Polar Edges and Greasy Patches on a Kunitz-Type Domain

A flat protein surface that mixes grease with positive charge sets a binder two problems at once. The target here is a BPTI/Kunitz inhibitor domain-containing protein from the blowfly Lucilia cuprina. At the chosen site, one strand carries Arg61, Arg62, Met63 and Leu64 in a row, and another carries Arg48, Ile49, Trp51 and Phe52. Loops add Pro36, Ile38, Thr41, Gly42, Val46, Ala47 and Leu66. A binder must cover the hydrophobic side chains while giving the arginines and the exposed backbone suitable polar partners. Every structure and every judgement of binding below comes from computation; none has been measured at the bench.

Target sequence: MKVIHIISLIVVLFATYSSGQRCLGGPVTSVCAGDPNIGQTGANCVARILWFYNTAIRQCRRMLYLGCGGNDNRWCSYIDCKLGCRRGRL

The binder is a 63-residue miniprotein. Its first two helices and the loop after them face the target, and this starting design is the first baseline.

Starting binder sequence: QEKLLKELKKTLKNNKSPSEIRQILAALEEYKKEMKKKKNDDDGGTFFFSEEDVDELISIAKQ

Computed backbone of the complex, before any changes:
Amino acid sequence: MKVIHIISLIVVLFATYSSGQRCLGGPVTSVCAGDPNIGQTGANCVARILWFYNTAIRQCRRMLYLGCGGNDNRWCSYIDCKLGCRRGRL
Amino acid sequence: QEKLLKELKKTLKNNKSPSEIRQILAALEEYKKEMKKKKNDDDGGTFFFSEEDVDELISIAKQ
Repeated sequence: MKVIHIISLIVVLFATYSSGQRCLGGPVTSVCAGDPNIGQTGANCVARILWFYNTAIRQCRRMLYLGCGGNDNRWCSYIDCKLGCRRGRL
Repeated sequence: QEKLLKELKKTLKNNKSPSEIRQILAALEEYKKEMKKKKNDDDGGTFFFSEEDVDELISIAKQ
């Protein structure tokens, strides 16, 4: 009946849709392939250190991520990257 | 891999927003602190940018 009720439901739905992220700047699902990409700057983009998997040397490496954009070869921690990409170490 | 360094330098030189530059500068300084700590004692992964590259990026950001 009231517009406020409908707006509250929409806000809850948006919040649940966003719940898949593990860290600020991390993708919904990280992958172990693709060239690393530092992304881009912007008003709501927060720069931070993330990891990527370098397929050529089979190692996780630190990179500066600009906060927005990029590709899914981004990992929130070294441990997450190592565990997620351990097959490539062979 | 030098592609990422070139892209970051271009972003720093072309960005006119002081708040975005300060944020990137803060992240670069954190990156440098991690490099000094990790060089001494830790194998938590190698660093993509060299210490010289990070120093250059910080210099550009302060410009």

The first variant carries Y31F and T46S. Tyr31, on the binder's second helix, packs against the target's Ile49, Arg62 and Met63 and hydrogen-bonds to the backbone of Arg62. Thr46, in the loop, hydrogen-bonds to Arg61 and pairs backbone to backbone with Arg62. Predicted affinity is lower, and the baseline stands. Phe31 keeps the packing but, lacking a hydroxyl, loses the hydrogen bond; Ser46 keeps only the bond to Arg61. The lost polar contacts probably matter, though the two mutations cannot be separated.

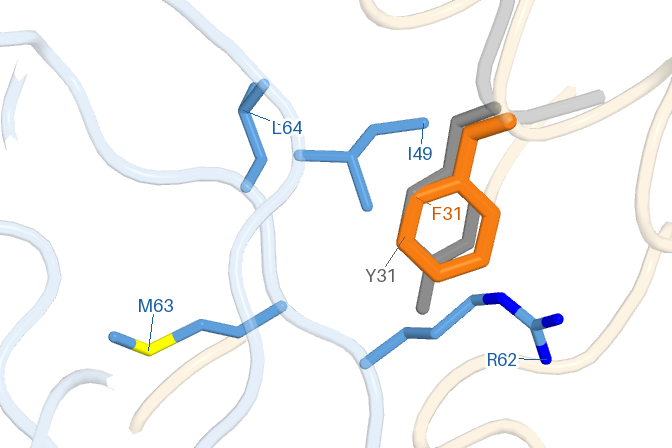
Y31F, with the old side chain in gray, the new one in orange and the target's Ile49, Arg62, Met63 and Leu64 in blue. Here and below, any dashes link polar atoms that lie close in one sampled model; the text counts only contacts that most of the models share.

Next come Q1Y, at the binder's N-terminus, and N15D, in the loop between its first two helices. Gln1 only grazes Pro36 and Asn54 of the target, while Asn15 hydrogen-bonds to Thr41. The variant is expected to be a much weaker binder, so the baseline is kept. The model finds no reliable placement for the complex, so the new contacts cannot be read and neither mutation can be singled out.

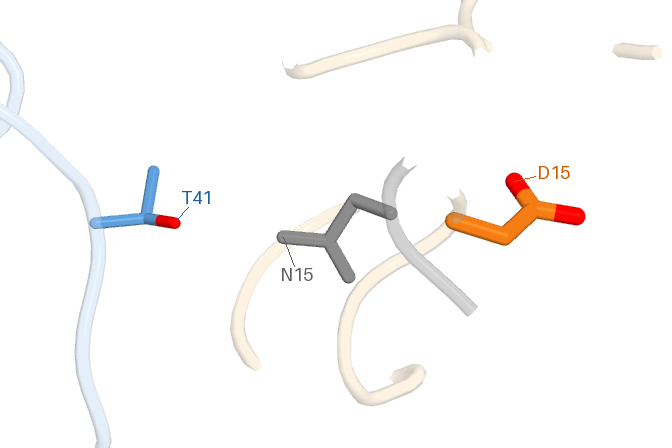
N15D beside the target's Thr41.

Another variant combines Q23L, on the second helix, with F47M, in the loop. Gln23 packs against the target's Val46; Phe47 lies over Arg62 and its backbone hydrogen-bonds to Arg61. By the score, the variant is far inferior, and neither mutation is carried forward. Again the predicted complex is too uncertain to show what Leu23 or Met47 would touch, and the cause stays open.

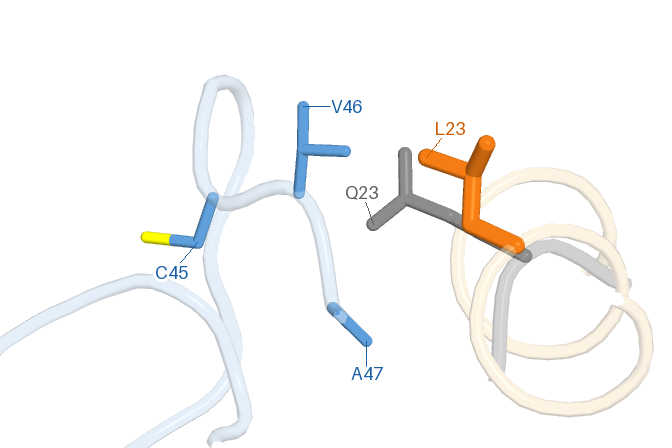
Q23L near the target's Cys45, Val46 and Ala47.

I24Y and L28F both enlarge side chains on the second helix. Ile24 packs against the target's Leu66, and Leu28 against Leu64. Predicted affinity drops sharply, and the baseline is unchanged. No trustworthy pose emerges; the larger aromatic rings may not fit where the aliphatic side chains did, but the pair does not show which is at fault.

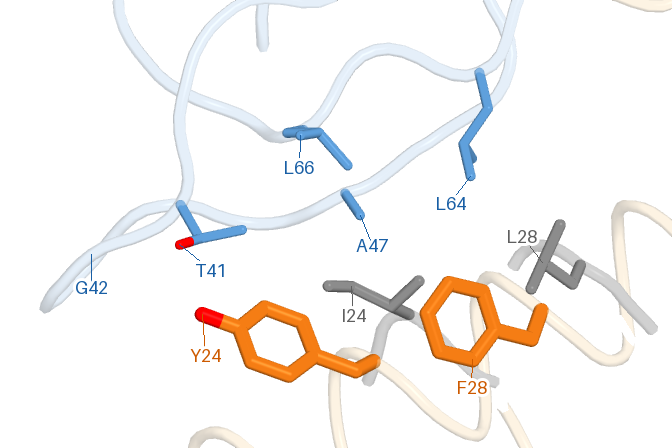
I24Y and L28F, with the target's Thr41, Gly42, Ala47, Leu64 and Leu66.

E20L stands alone. Glu20, near the start of the second helix, packs against the target's Gly42. The leucine variant is expected to be a far weaker binder and is set aside. With no dependable pose, its contacts are unknown; swapping a charged side chain for a greasy one may suit this loop region poorly.

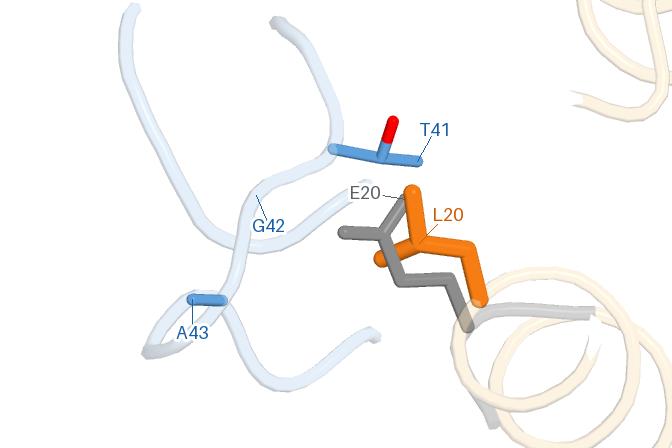
E20L near the target's Thr41, Gly42 and Ala43.

D43E lengthens an acidic side chain in the binder's loop. Asp43 makes only slight contact with the target's Tyr78. Predicted affinity is essentially unchanged, and the baseline keeps its aspartate. Glu43 touches Tyr78 just as lightly, which fits a conservative change at the margin of the interface.

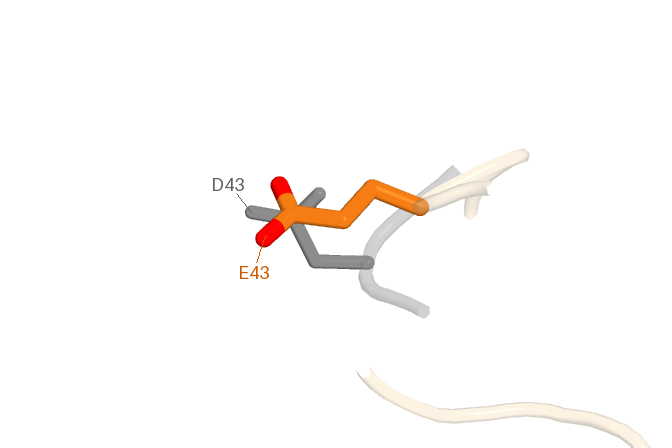
D43E, with no target residue close enough to be drawn.

E20D returns to the second helix, where Glu20 rests against the target's Gly42. This mutation keeps the charge but shortens the side chain. The variant is inferior by the score, and glutamate remains. Asp20 now packs against Thr41 instead, while the binder's Thr11 gains contact with Leu66 and Thr46 with Arg61. Those gains evidently do not compensate, perhaps because the shorter side chain no longer reaches Gly42.

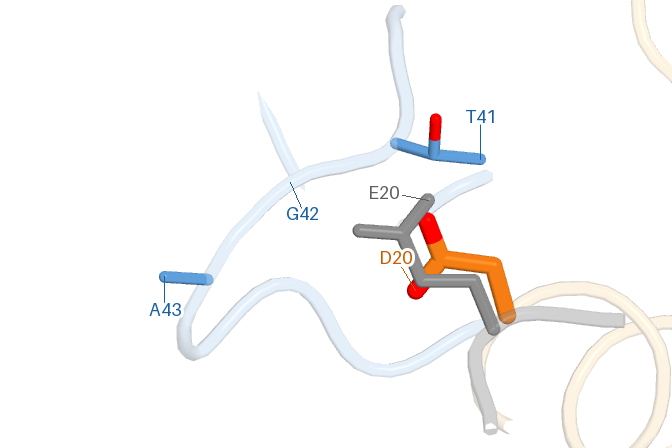
E20D near the target's Thr41, Gly42 and Ala43.

L4S and I24G trim one side chain on each of the binder's first two helices. Leu4 packs against the target's Pro36 and Ile38, Ile24 against Leu66. The variant is expected to be a weaker binder, and both original residues stay. The complex is not placed with confidence, but both mutations remove hydrophobic surface facing greasy target residues, a likely shared cost.

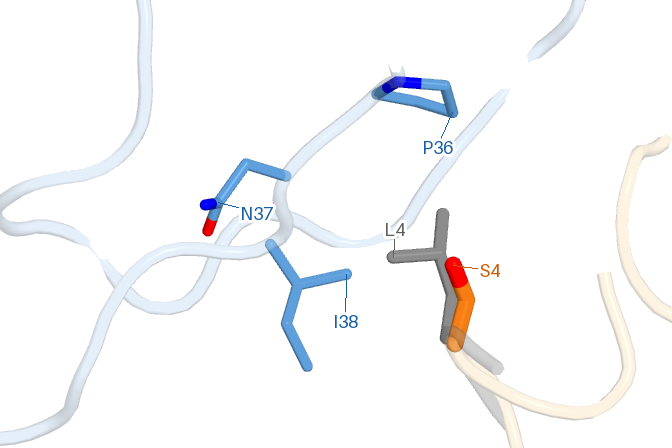
L4S laid onto the earlier design's pose, with the target's Pro36, Asn37 and Ile38.

L4V and A27V also change the first two helices. Leu4 covers the target's Pro36 and Ile38, and Ala27 touches Ala47. Predicted affinity increases, so both mutations enter the baseline. Val4 keeps only Pro36, whereas Val27 packs against Ala47, Arg48 and Leu64. Gln23 also reaches Ala47 and Phe48 reaches Pro36, though Leu28 loses Leu64. The larger side chain at position 27 plausibly helps, but the paired test does not prove it.

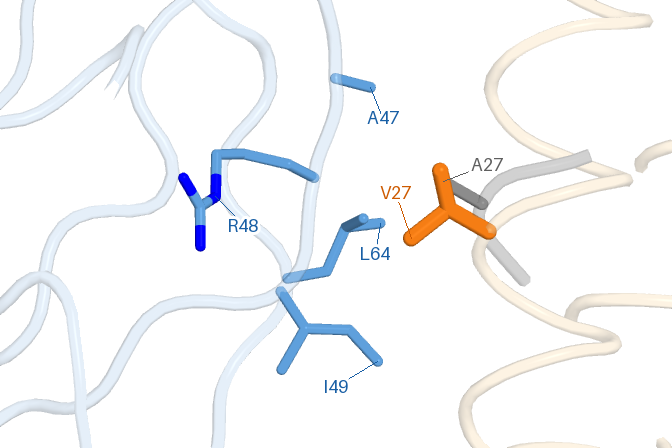
A27V beside the target's Ala47, Arg48, Ile49 and Leu64.

E20Q and F48R are tested on this new baseline. Glu20 still packs against the target's Gly42. Phe48, in the loop, packs against Pro36 and Phe52 and pairs backbone to backbone with Arg62. Predicted affinity decreases, and neither mutation is kept. Gln20 gains a hydrogen bond to the backbone of Gly42, and Arg48 retains its predecessor's contacts, but Tyr31 loses its bond to Arg62 and Thr46 one to Gln59. An added positive charge near the target's arginines is a possible cost, not an isolated one.

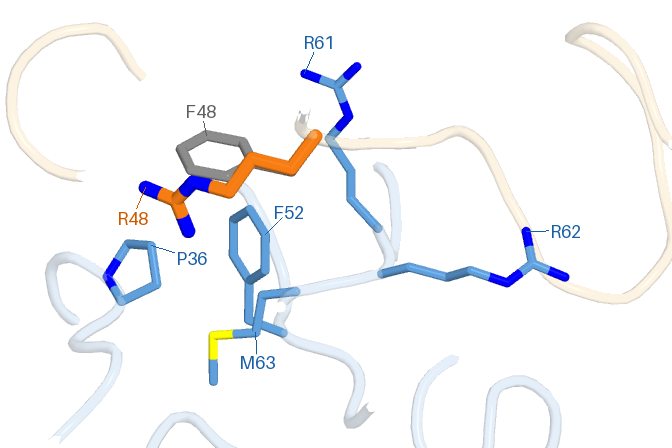
F48R with the target's Pro36, Phe52, Arg61, Arg62 and Met63.

E34Q removes a negative charge from the second helix. Glu34 forms a salt bridge with the target's Arg62. The variant is superior by the score, and Gln34 joins the baseline. Glutamine hydrogen-bonds to Arg62 in place of the salt bridge. The contacts alone do not explain why this exchange should help.

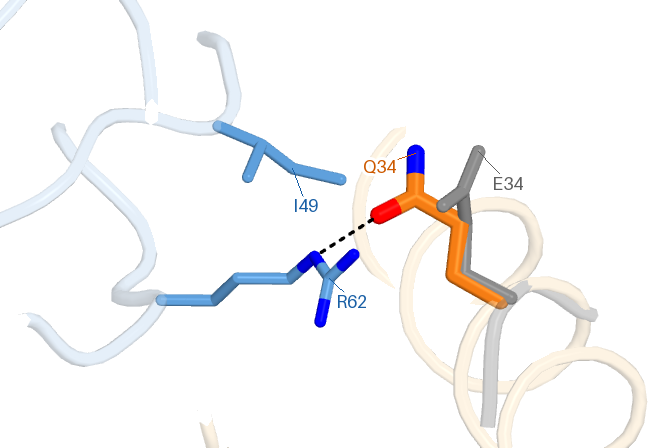
E34Q facing the target's Ile49 and Arg62.

V4N and F49W are made together. Val4, on the first helix, barely meets the target's Pro36 and Ile38; Phe49, in the loop, barely meets Leu64. The variant is expected to be a stronger binder, and both mutations are retained. Asn4 hydrogen-bonds to the backbone of Pro36 and Ile38 and packs against Ile38, while Trp49 packs against Ile38 and Leu64. Leu28 regains Leu64, and Leu8 shifts from Leu64 to Leu66. New polar contacts and a larger aromatic surface both offer plausible reasons, with the credit undivided.

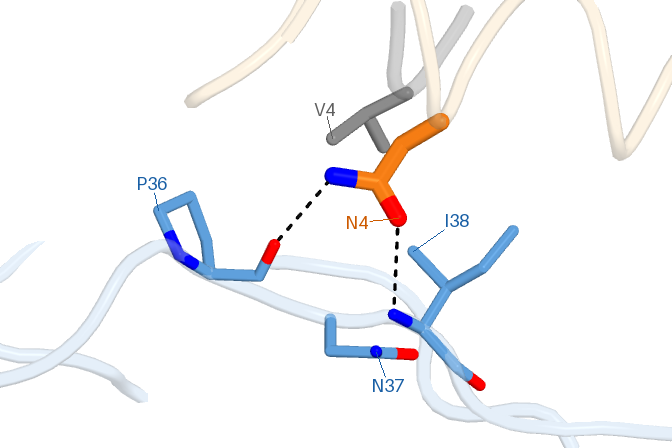
V4N near the target's Pro36, Asn37 and Ile38.

F48L replaces an aromatic loop residue with a smaller aliphatic one. Phe48 packs against the target's Pro36, Phe52 and Met63 and shares a backbone pairing with Arg62. Predicted affinity is higher, and Leu48 becomes part of the baseline. It keeps everything except the contact with Pro36. Leucine is evidently greasy enough for Phe52 and Met63, but the contact list does not show why it does better.

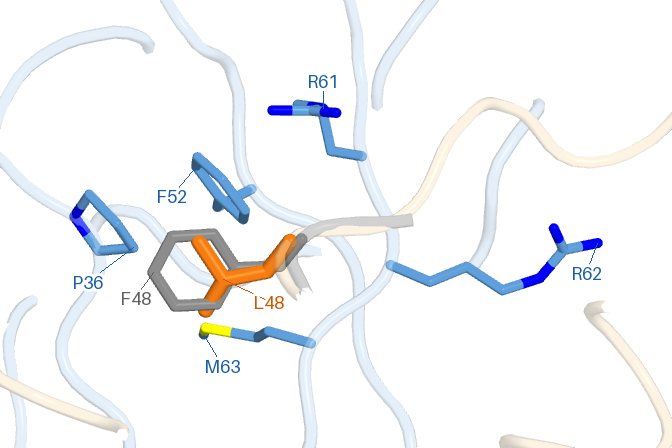
F48L with the target's Pro36, Phe52, Arg61, Arg62 and Met63.

G44E places an acidic side chain in the loop. The backbone of Gly44 hydrogen-bonds to the target's Trp51. The score barely separates this variant from the baseline, which keeps its glycine. Glu44 retains the Trp51 bond, adds a backbone bond to Arg62 and packs against Tyr78, but Thr46 loses its bond to Gln59. Gains and losses may offset each other.

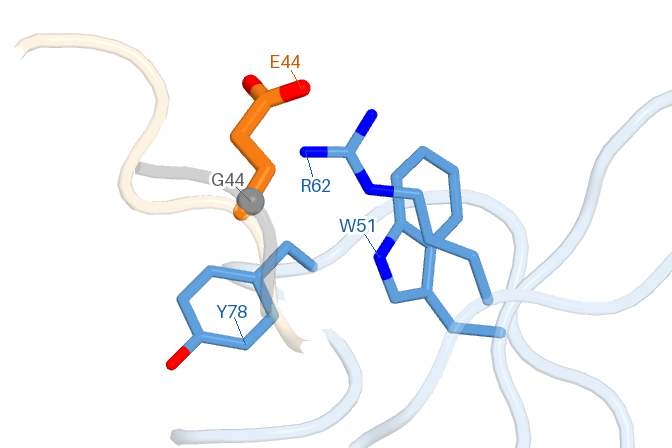
G44E near the target's Trp51, Arg62 and Tyr78.

L8D puts a negative charge on the first helix. Leu8 packs against the target's Ile38 and Leu66. The variant is inferior by the score, and leucine stays. Asp8 still touches Ile38 but not Leu66, and Asn4 loses all its listed contacts. New contacts from Thr11, Leu12 and Glu20 do not make up the difference. A charged side chain is probably a poor match for this hydrophobic spot.

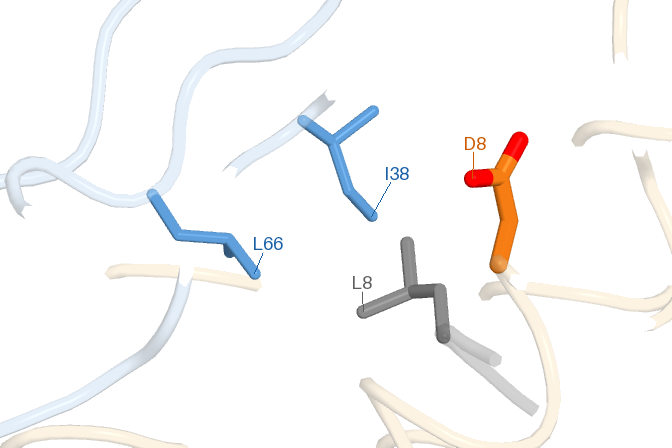
L8D beside the target's Ile38 and Leu66.

D43E and G44A are neighbors in the loop. Asp43 just brushes the target's Tyr78, and Gly44 supplies the backbone bond to Trp51. A much weaker binder is expected, and both mutations are dropped. Glu43 forms a salt bridge with Arg62 and packs against Tyr78, but Ala44 has no steady contact, and the hydrogen bonds of Gly45 and Thr46 are rearranged. Losing the Trp51 bond may contribute, yet the contacts do not fully account for so large a fall.

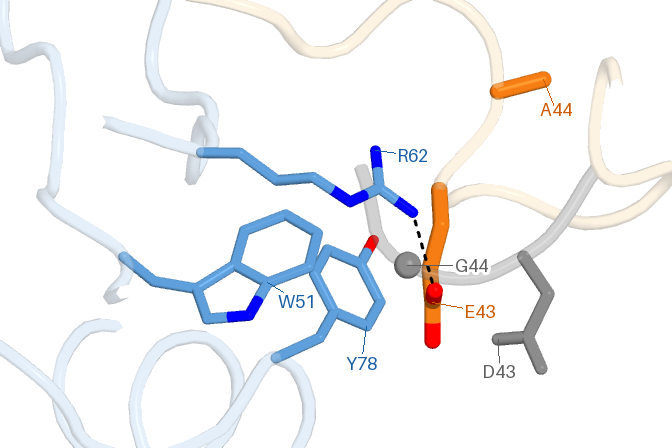
D43E and G44A near the target's Trp51, Arg62 and Tyr78.

L28V and F47L both shrink hydrophobic side chains. Leu28, on the second helix, packs against the target's Leu64; Phe47, in the loop, packs against Arg62 while its backbone hydrogen-bonds to Arg61. Predicted affinity falls steeply, and the baseline survives intact. Val28 barely reaches Leu64, and Leu47 keeps Arg62 but loses the bond to Arg61. Bonds from Gln23, Tyr31 and Gly44 to the target also disappear. Reduced hydrophobic cover is a likely factor, shared between the two mutations.

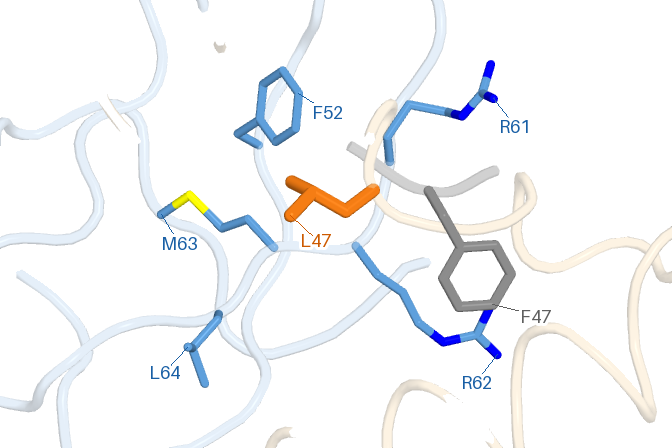
F47L with the target's Phe52, Arg61, Arg62, Met63 and Leu64.

The best design overall is therefore the baseline carrying L4N, A27V, E34Q, F48L and F49W, predicted to bind far more strongly than the starting design.

Final binder sequence: QEKNLKELKKTLKNNKSPSEIRQILAVLEEYKKQMKKKKNDDDGGTFLWSEEDVDELISIAKQ

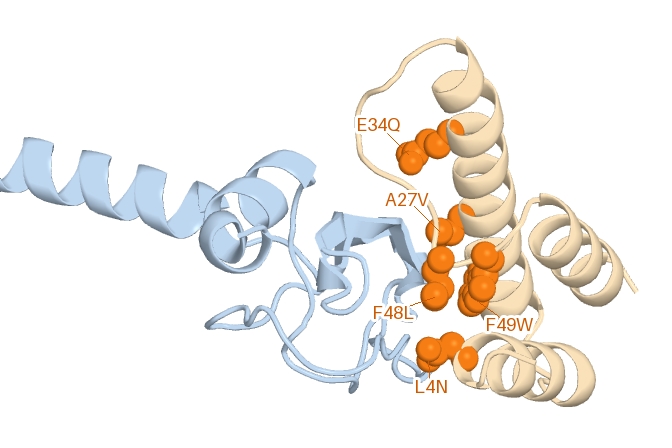
The whole final complex, with the target in pale blue, the binder in pale orange and the side chains that differ from the start as orange spheres.

What this target wants, as far as the predictions go, is greasy cover framed by well-placed polar contacts. On the first helix, they favor leucine at position 8 over aspartate, and asparagine at position 4, where it can bond to the backbone of Pro36 and Ile38; that second preference was tested only alongside F49W. On the second helix, they favor valine at 27, isoleucine at 24 and leucine at 28, facing Ala47, Leu66 and Leu64, though every test at these positions came with a partner mutation. Tyr31 offers both packing and a hydrogen bond to Arg62, and glutamine at 34 does better than glutamate. Glutamate at 20 outscores leucine and aspartate, while glutamine there remains unresolved.

In the loop, the predictions favor leucine at 48, phenylalanine at 47 and tryptophan at 49, the last two with the doubt of paired tests. The backbone bonds of residues 44 to 48 to the target's strands deserve protection. Position 43 tolerates glutamate alone, and position 44 tolerates it too, but D43E with G44A is best avoided. So are a charge at position 8 and, more tentatively, added positive charge near Arg61 and Arg62.